Biochemist: The target is an F5/8 type C domain-containing protein from the sea star Patiria miniata, and its designed partner is a 64-residue minibinder.

The target sequence is: MDLTHQFKVMPRFPPTAECSEPLGMEDGTIPDDHITASSFVDLSCCTPQKGRLNSGGAWVPWRNEGSWIEVDLANSCVVSGVITKSRRNSAYPGYVTKYKVAFRNQSTSDSTYVTDANGNAKVFMGNTDGHTPVTNMLDQSVVATVVRIEPTEWQRWVRLQFELLGCRRD

The starting binder is: MKRYEMVLPLQGGRLRIIRFAKDEKRAREMAEQTIELAPSAKSPEQFKRMLKKMYGPNIIVIIQ

Modelled complex:
């Protein structure tokens, strides 16, 4: 049962609070220099900045294992979800099938994983093909200034675009 | 490790690419990624350096 889509007497609505707006990967609100990664293939296709949703490329790391991409939101934001996809029109689609999300609210603090109901790091079920976006809502929103996506499983290789969902707190 | 060879046309030339992989499945994945990245290469020399960085001792690239 998906409680985030629980029926209510009021008009049907977003099953979540209104805090689920794009935080700025796709539209460019997040600046290029705020997007970093563990590594990336140094080609125009493949930089961390190509990890913006619906860019003309996608982030591709040098090594799949232990890879991550990270976004500095500049200010604390409520983060409620993640959209992931790979790049369309690929002869050999690579895509992330499972990932974890880590975050921190202060630049100097250690990052913490988003957890499941048992308190373990949650493994999100990601993409199943090279072109269809998948949205994952967090069980509980988090407050973060920095968010990190850590692929844990992939088909062929890590190739990732993403968007963060939530709301800015000013 | 087993030896797998391919030839890649690139920017009017050819790269001879030798991969060392435990099995054919891994060798094919290396080849597929190489093919997907090739259109973005700036030069054969740059692409060779990137492949060496990516695969280390498990690749030999010869520009022909």
């Amino acid at each position: 049962m998906d409680l985030t889509h629980q029926f209510k007497v009021m008009p049907r609505f977003p099953p979540t609070a209104e805090c689920s707006e794009p935080l700025g990967m796709e539209d460019g609100t997040i600046p290029d220099d705020h997007i970093t990664a563990s590594s990336f293939v140094d080609l125009s296709c493949c930089t961390p900045q190509k990890g913006r949703l619906n860019s003309g490329g996608a982030w591709v790391p040098w090594r799949n294992e232990g890879s991550w991409i990270e976004v500095d939101l500049a200010n604390s934001c409520v983060v409620s979800g993640v959209i992931t996809k790979s790049r369309r029109n690929s002869a050999y689609p690579g895509y992330v099938t499972k990932y974890k999300v880590a975050f921190r609210n202060q630049s100097t603090s250690d990052s913490t994983y988003v957890t499941d109901a048992n308190g373990n790091a949650k493994v999100f079920m990601g993409n199943t093909d090279g072109h269809t976006p998948v949205t994952n809502m967090l069980d509980q929103s988090v407050v973060a200034t920095v968010v990190r996506i850590e692929p844990t499983e992939w088909q062929r290789w890590v190739r990732l675009q993403f968007e963060l969902l939530g709301c800015r707190r000013d | 490790m087993k030896r797998y060879e391919m030839v890649l046309p690139l920017q009017g030339g050819r790269l001879r690419i030798i991969r060392f992989a435990k099995d054919e499945k891994r060798a094919r994945e290396m080849a597929e990624q190489t093919i997907e990245l090739a259109p973005s290469a700036k030069s054969p020399e740059q692409f060779k350096r990137m492949l060496k960085k990516m695969y280390g001792p498990n690749i030999i690239v010869i520009i022909q």

Where do they meet?

Structural biologist: On a group of target loops, which offer hydrophobic Val41, Leu43 and Cys45, aromatic Trp62, Tyr92 and Trp157, and positively charged Arg87, Arg156 and Arg159. The binder faces them with two helices. Every structure and every change in binding we discuss is computed, not measured.

Biochemist: The first step is E29I, in binder helix 1. What happens?

Structural biologist: Glu29 only grazes the target's Arg156 and Trp157. The replacement is predicted to improve binding, and this design becomes the current lead. Ile29 rests against both residues, and the binder's Glu36 gains packing against target Ser90. A branched hydrocarbon probably suits the tryptophan ring and the arginine's carbon stem.

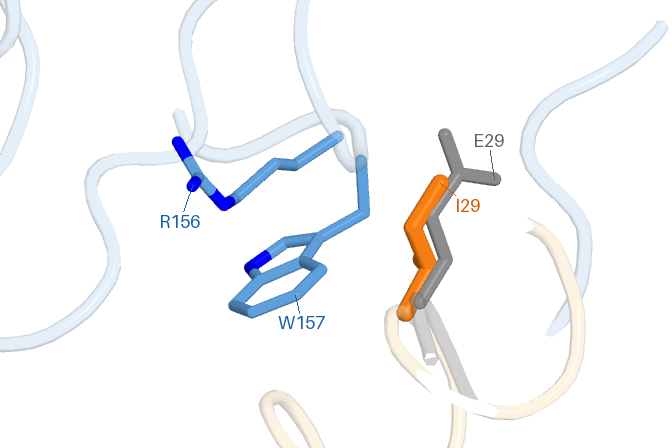
E29I is shown with the old side chain in gray, the new one in orange, and target Arg156 and Trp157 in blue. Here and below, any dashes link polar atoms that lie close in one sampled model; only those that persist from model to model count as bonds in the text.

Biochemist: With Ile29 carried forward, what does L37K do?

Structural biologist: Leu37, in helix 1, lies against target Val41 and Leu43. The variant is a far poorer predicted binder. It cannot be placed reliably on the target, but burying a charge in that hydrophobic patch would plausibly be costly.

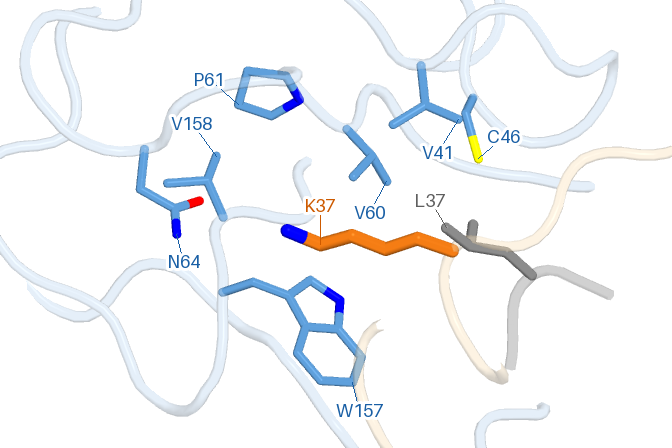
L37K is laid onto the earlier design's pose, with target residues including Val41, Val60 and Trp157.

Biochemist: And I29M?

Structural biologist: Ile29 contacts target Arg156 and Trp157. Methionine is predicted to impair binding. It keeps Arg156 but loses Trp157, and binder Glu36 loses its packing against target Ser90. The flexible chain seems to cover the ring less well than isoleucine.

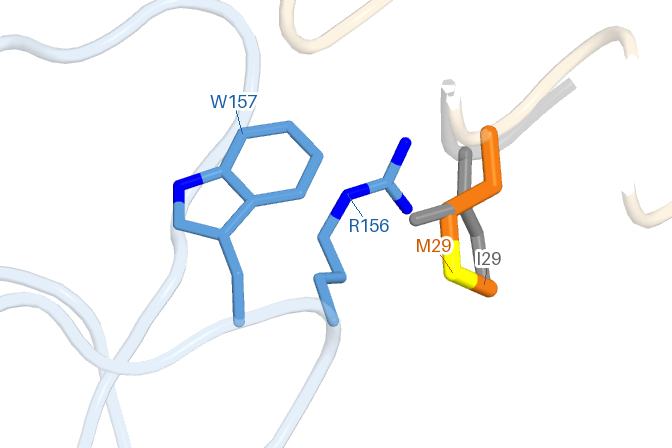
I29M appears beside target Arg156 and Trp157.

Biochemist: What about Q33D, one turn along the helix?

Structural biologist: Gln33 also leans on target Trp157. This replacement is predicted to impair binding severely, and no dependable arrangement of the complex emerges. Aspartate is shorter and charged, so it may be unable to reproduce glutamine's fit against the ring.

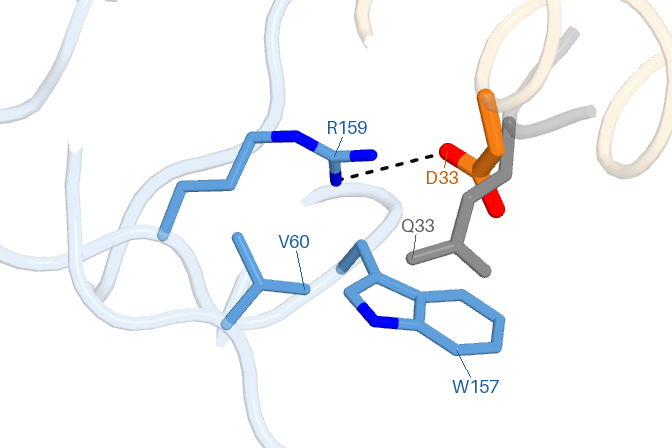
Q33D is shown with target Val60, Trp157 and Arg159.

Biochemist: How does Q33I compare with the current lead?

Structural biologist: It replaces the same glutamine beside target Trp157, and gives a much poorer predicted binder. Its placement is uncertain too. Since both a charged and a hydrophobic replacement fare badly, glutamine's reach and neutral amide may both matter.

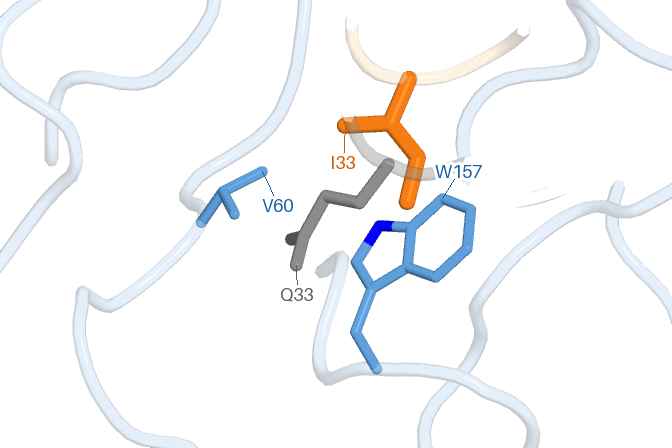
Q33I appears with target Val60 and Trp157.

Biochemist: What happens next door with E32I?

Structural biologist: Glu32 lies against target Tyr92 and Trp157 and forms a salt bridge with Arg156. Isoleucine is predicted to impair binding greatly. There is no trustworthy geometry to inspect, but losing the charge pair is a likely cause.

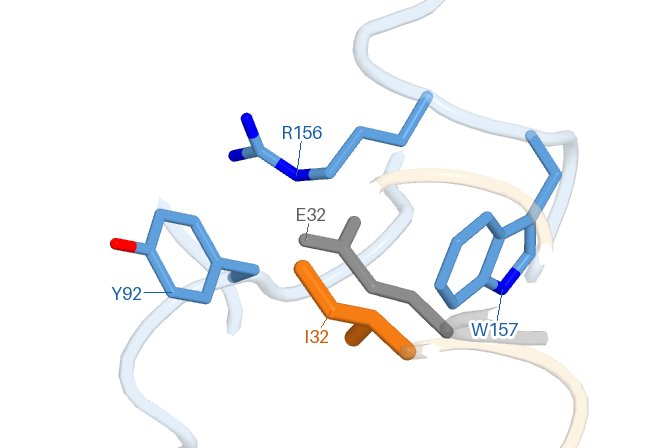
E32I is drawn with target Tyr92, Arg156 and Trp157.

Biochemist: And R3K, in the binder's first strand?

Structural biologist: Arg3 has no lasting contact with the target. Predicted binding is essentially unchanged, so the current lead stays. Lysine makes no steady contact either, as seems reasonable for a like-charged replacement outside the interface.

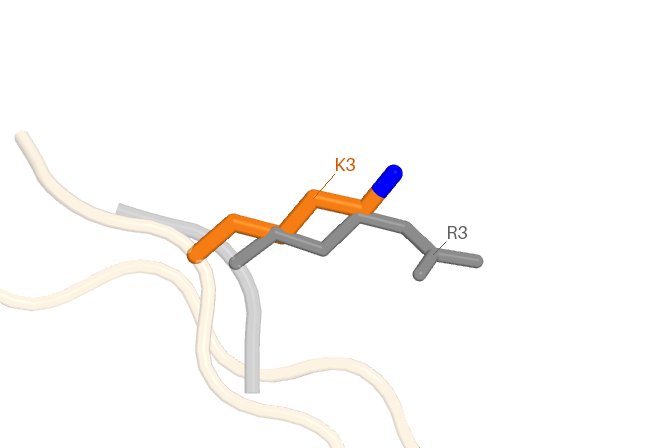
R3K is shown with no target residue near enough to draw.

Biochemist: What does S40Y do in helix 1?

Structural biologist: Ser40 touches target Leu43 and Cys45. Tyrosine is predicted to improve binding greatly, and joins Ile29 in the current lead. It has the same partners, while binder Glu36 loses its packing against target Ser90. The large ring probably covers the hydrophobic surface more fully than serine can.

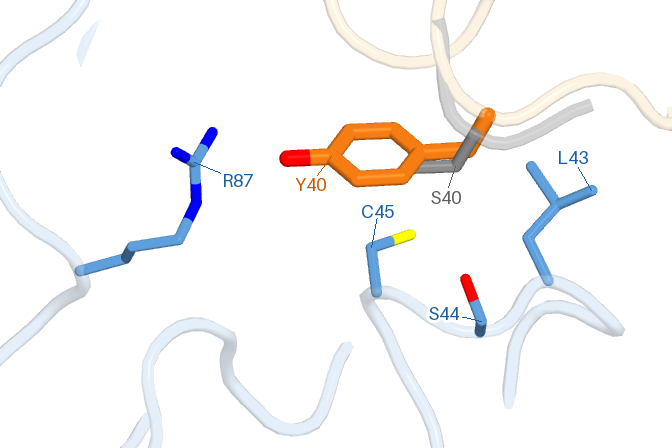
S40Y appears with target Leu43, Ser44, Cys45 and Arg87.

Biochemist: Moving to binder helix 2, what about M50V?

Structural biologist: Met50 sits against target Val41 and Leu43. The variant is a better predicted binder and becomes the current lead. Val50 keeps Leu43 and trades Val41 for Trp62. Binder Leu37 also loses Val41, while Glu36 gains a hydrogen bond to the target's Tyr92 backbone. Compact valine may let both helices settle more favorably.

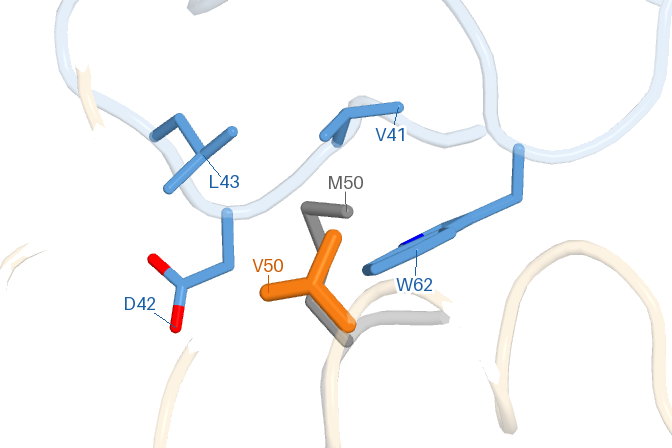
M50V is shown with target Val41, Asp42, Leu43 and Trp62.

Biochemist: With Ile29, Tyr40 and Val50 in place, how does L37V fare?

Structural biologist: Leu37 now rests on target Leu43. Shortening it is predicted to impair binding. Val37 touches Leu43 and Cys45, and binder Phe47 gains contact with Leu43. However, binder Val50 loses target Trp62, and Glu36 loses its hydrogen bonds to the target backbone at Ala91 and Tyr92. Leucine's length may hold the helix where those bonds can form.

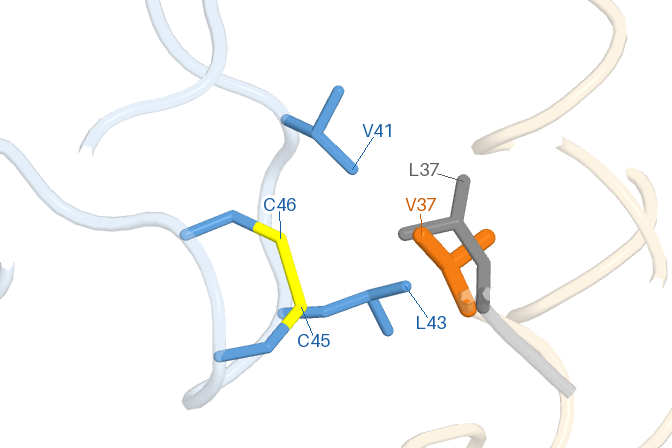
L37V is drawn with target Val41, Leu43, Cys45 and Cys46.

Biochemist: And L37S?

Structural biologist: Again the starting point is leucine against target Leu43. Serine makes a far poorer predicted binder. It hardly reaches Leu43, and binder Glu36 loses both backbone hydrogen bonds and its packing against target Tyr92. Taken with lysine and valine, this suggests the position needs both hydrophobicity and length.

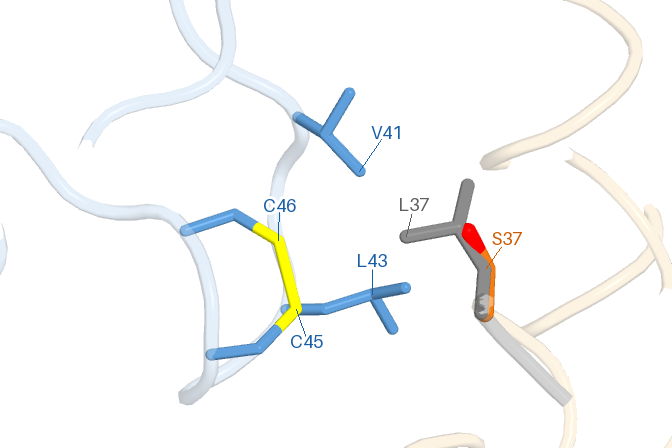
L37S appears with target Val41, Leu43, Cys45 and Cys46.

Biochemist: What comes of I35V, also in helix 1?

Structural biologist: Ile35 contacts target Tyr92. Predicted binding stays about level, and the current lead keeps isoleucine. Valine touches the same ring, so the extra carbon apparently contributes little.

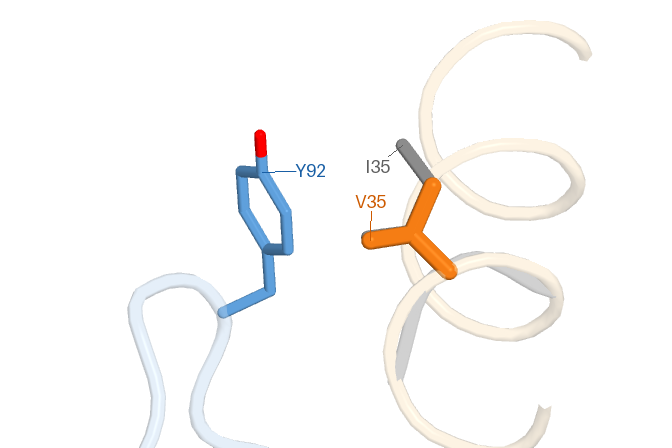
I35V is shown beside target Tyr92.

Biochemist: The next step is A41L, in the loop between the binder's helices. What does it change?

Structural biologist: Ala41 just brushes target Leu43. Leucine is predicted to impair binding. It makes fuller contact with Leu43, but binder Leu37 loses that partner. In helix 2, Gln46 loses its hydrogen bond to the target's Asp42 backbone, and Met54 parts from target Val41. The added bulk may displace its neighbors.

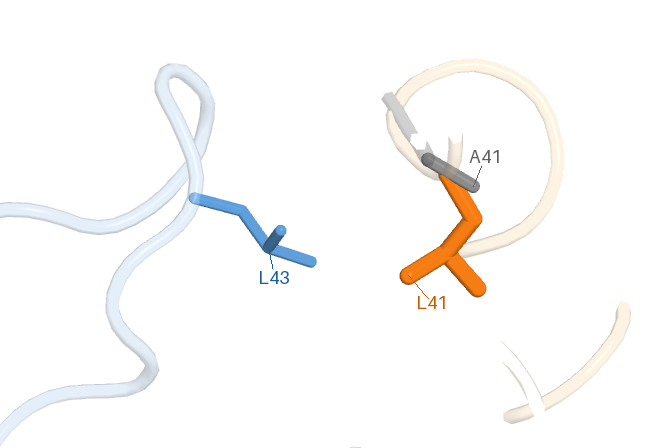
A41L appears beside target Leu43.

Biochemist: What about an aromatic residue at position 32, E32W?

Structural biologist: Glu32 pairs with target Arg156 and touches Tyr92 and Trp157. The result is a poorer predicted binder. Tryptophan keeps both aromatic partners but cannot form the salt bridge. Binder Ile35 loses Tyr92, and Glu36 loses its links to target Arg87 and the Ala91 backbone. Ring contacts seem not to compensate for the missing charge.

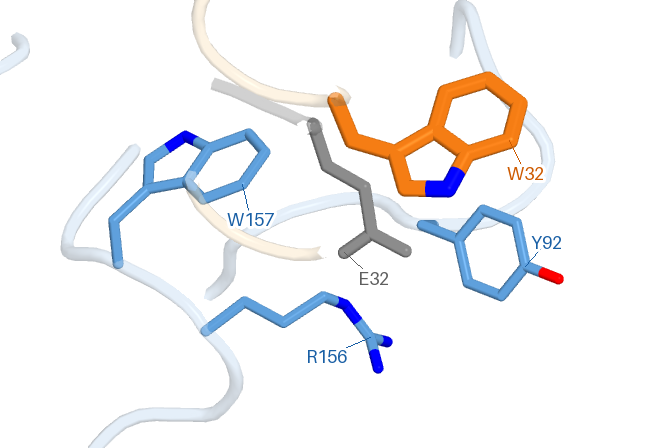
E32W is shown with target Tyr92, Arg156 and Trp157.

Biochemist: And the same replacement a turn away, E36W?

Structural biologist: In the current lead, Glu36 forms salt bridges with target Arg87 and Arg159, hydrogen bonds to Ser90 and the backbone of Ala91 and Tyr92, and nestles against Ser90, Tyr92 and Trp157. Tryptophan is predicted to impair binding sharply. It instead contacts target Cys45, Cys46, Val60 and Arg159, and binder Ile35 loses Tyr92. That packing probably cannot substitute for a polar network built around a carboxylate.

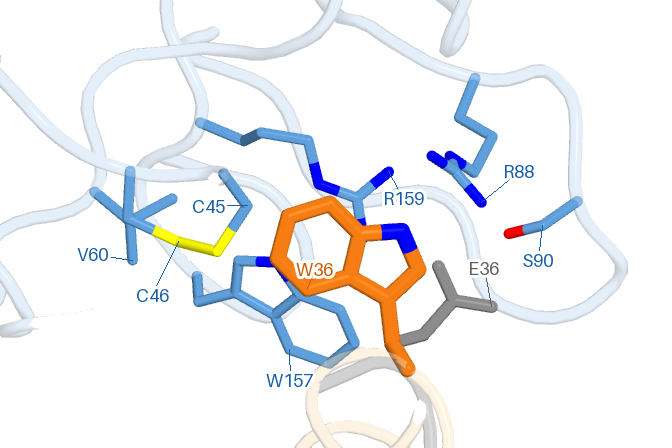
E36W appears among target residues including Cys45, Cys46, Val60 and Arg159.

Biochemist: What does reversing a charge with E32K do?

Structural biologist: Glu32 has its salt bridge to target Arg156, alongside Tyr92 and Trp157. With lysine, the design is a much poorer predicted binder. Only the Tyr92 contact survives at that position. Binder Ile35 loses Tyr92, and Glu36 loses both backbone hydrogen bonds. Repulsion from Arg156 plausibly unsettles this stretch of helix.

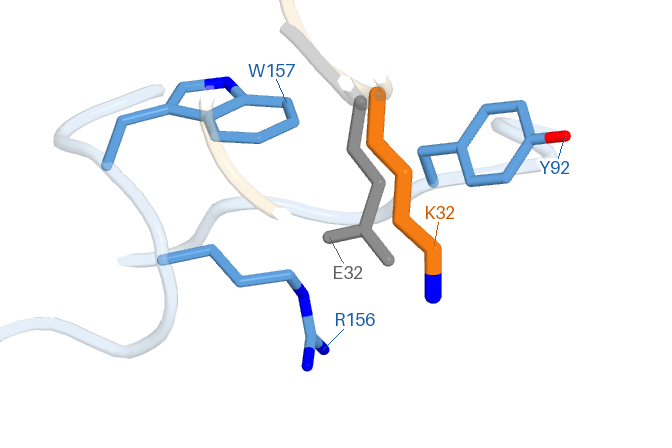
E32K is drawn with target Tyr92, Arg156 and Trp157.

Biochemist: How about R19L, in the binder's second strand?

Structural biologist: Arg19 does not consistently touch the target. The replacement makes no appreciable difference to predicted binding and is not carried forward. Leucine finds no regular partner either, which probably explains the indifference.

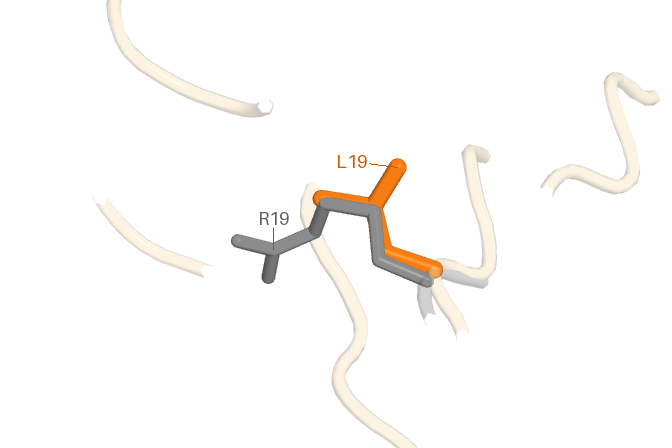
R19L is shown with no target residue close enough to include.

Biochemist: And F47D, in helix 2?

Structural biologist: Phe47 makes only glancing contact with target Leu43. Aspartate is predicted to impair binding heavily, leaving the binder without a reliable placement. So faint a contact does not explain the result. Phenylalanine may support the binder's own fold, though that is conjecture.

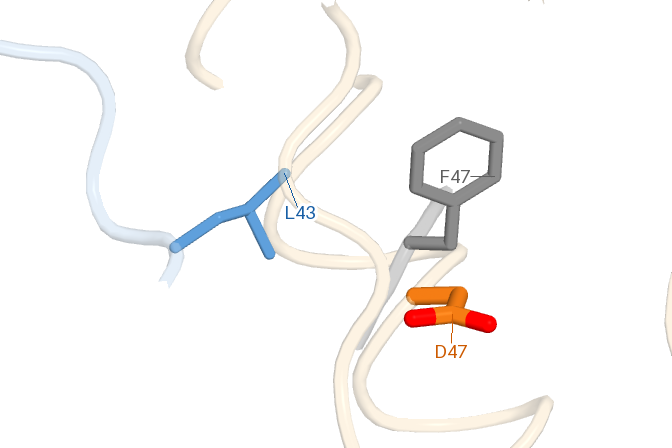
F47D is laid onto the earlier design's pose beside target Leu43.

Biochemist: What does E32I do now that Tyr40 and Val50 are present?

Structural biologist: Glu32 still engages target Tyr92, Trp157 and Arg156. Once more, isoleucine gives a far poorer predicted binder. Here it touches both rings, but the Arg156 salt bridge is gone. Binder Ile35 loses Tyr92, and Glu36 loses its salt bridge to target Arg87 and hydrogen bond to Ser90. Glu32 likely helps position its neighbors as well as supplying charge.

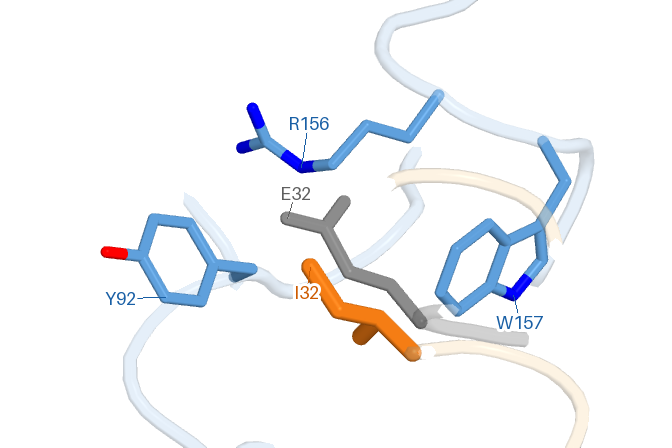
E32I appears with target Tyr92, Arg156 and Trp157.

Biochemist: Which design ranks best overall?

Structural biologist: The one combining E29I, S40Y and M50V. It is a far better predicted binder than the start, and its interface is modelled with confidence.

Its sequence is: MKRYEMVLPLQGGRLRIIRFAKDEKRARIMAEQTIELAPYAKSPEQFKRVLKKMYGPNIIVIIQ

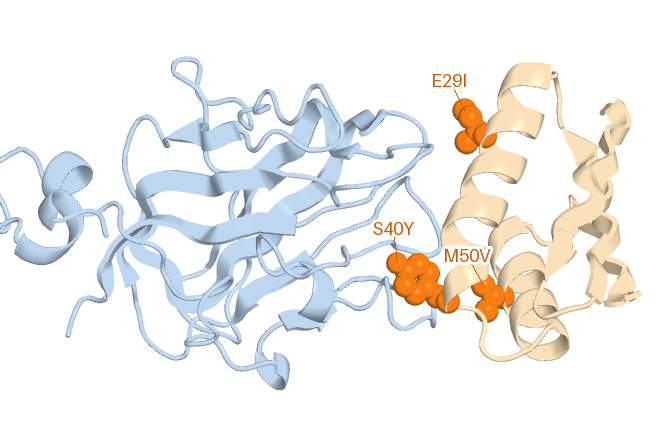
The whole final complex is shown with the target in pale blue, the binder in pale orange, and side chains that differ from the start as orange spheres.

Biochemist: So what does this target want from a binder?

Structural biologist: The predictions favor two glutamates on helix 1: Glu32 paired with target Arg156, and Glu36 joining Arg87, Arg159 and the loop from Ser90 to Tyr92. Against target Trp157, they favor a branched hydrophobic residue at binder position 29 and glutamine at 33. Either isoleucine or valine serves at 35, beside target Tyr92.

Around target Leu43, they favor leucine at 37, a large aromatic such as tyrosine at 40 and compact valine at 50, with small alanine at 41 and phenylalanine retained at 47. Binder Gln46, Lys53 and Met54 complete the interface at target Asp42, Trp62 and Val41, though no step tests them.

The predictions argue against replacing either glutamate, exchanging Gln33 for aspartate or isoleucine, shortening Leu37, putting charge at 37 or 47, and adding bulk at 41. They favor added hydrophobic contact where it leaves the salt bridges and most neighboring contacts intact.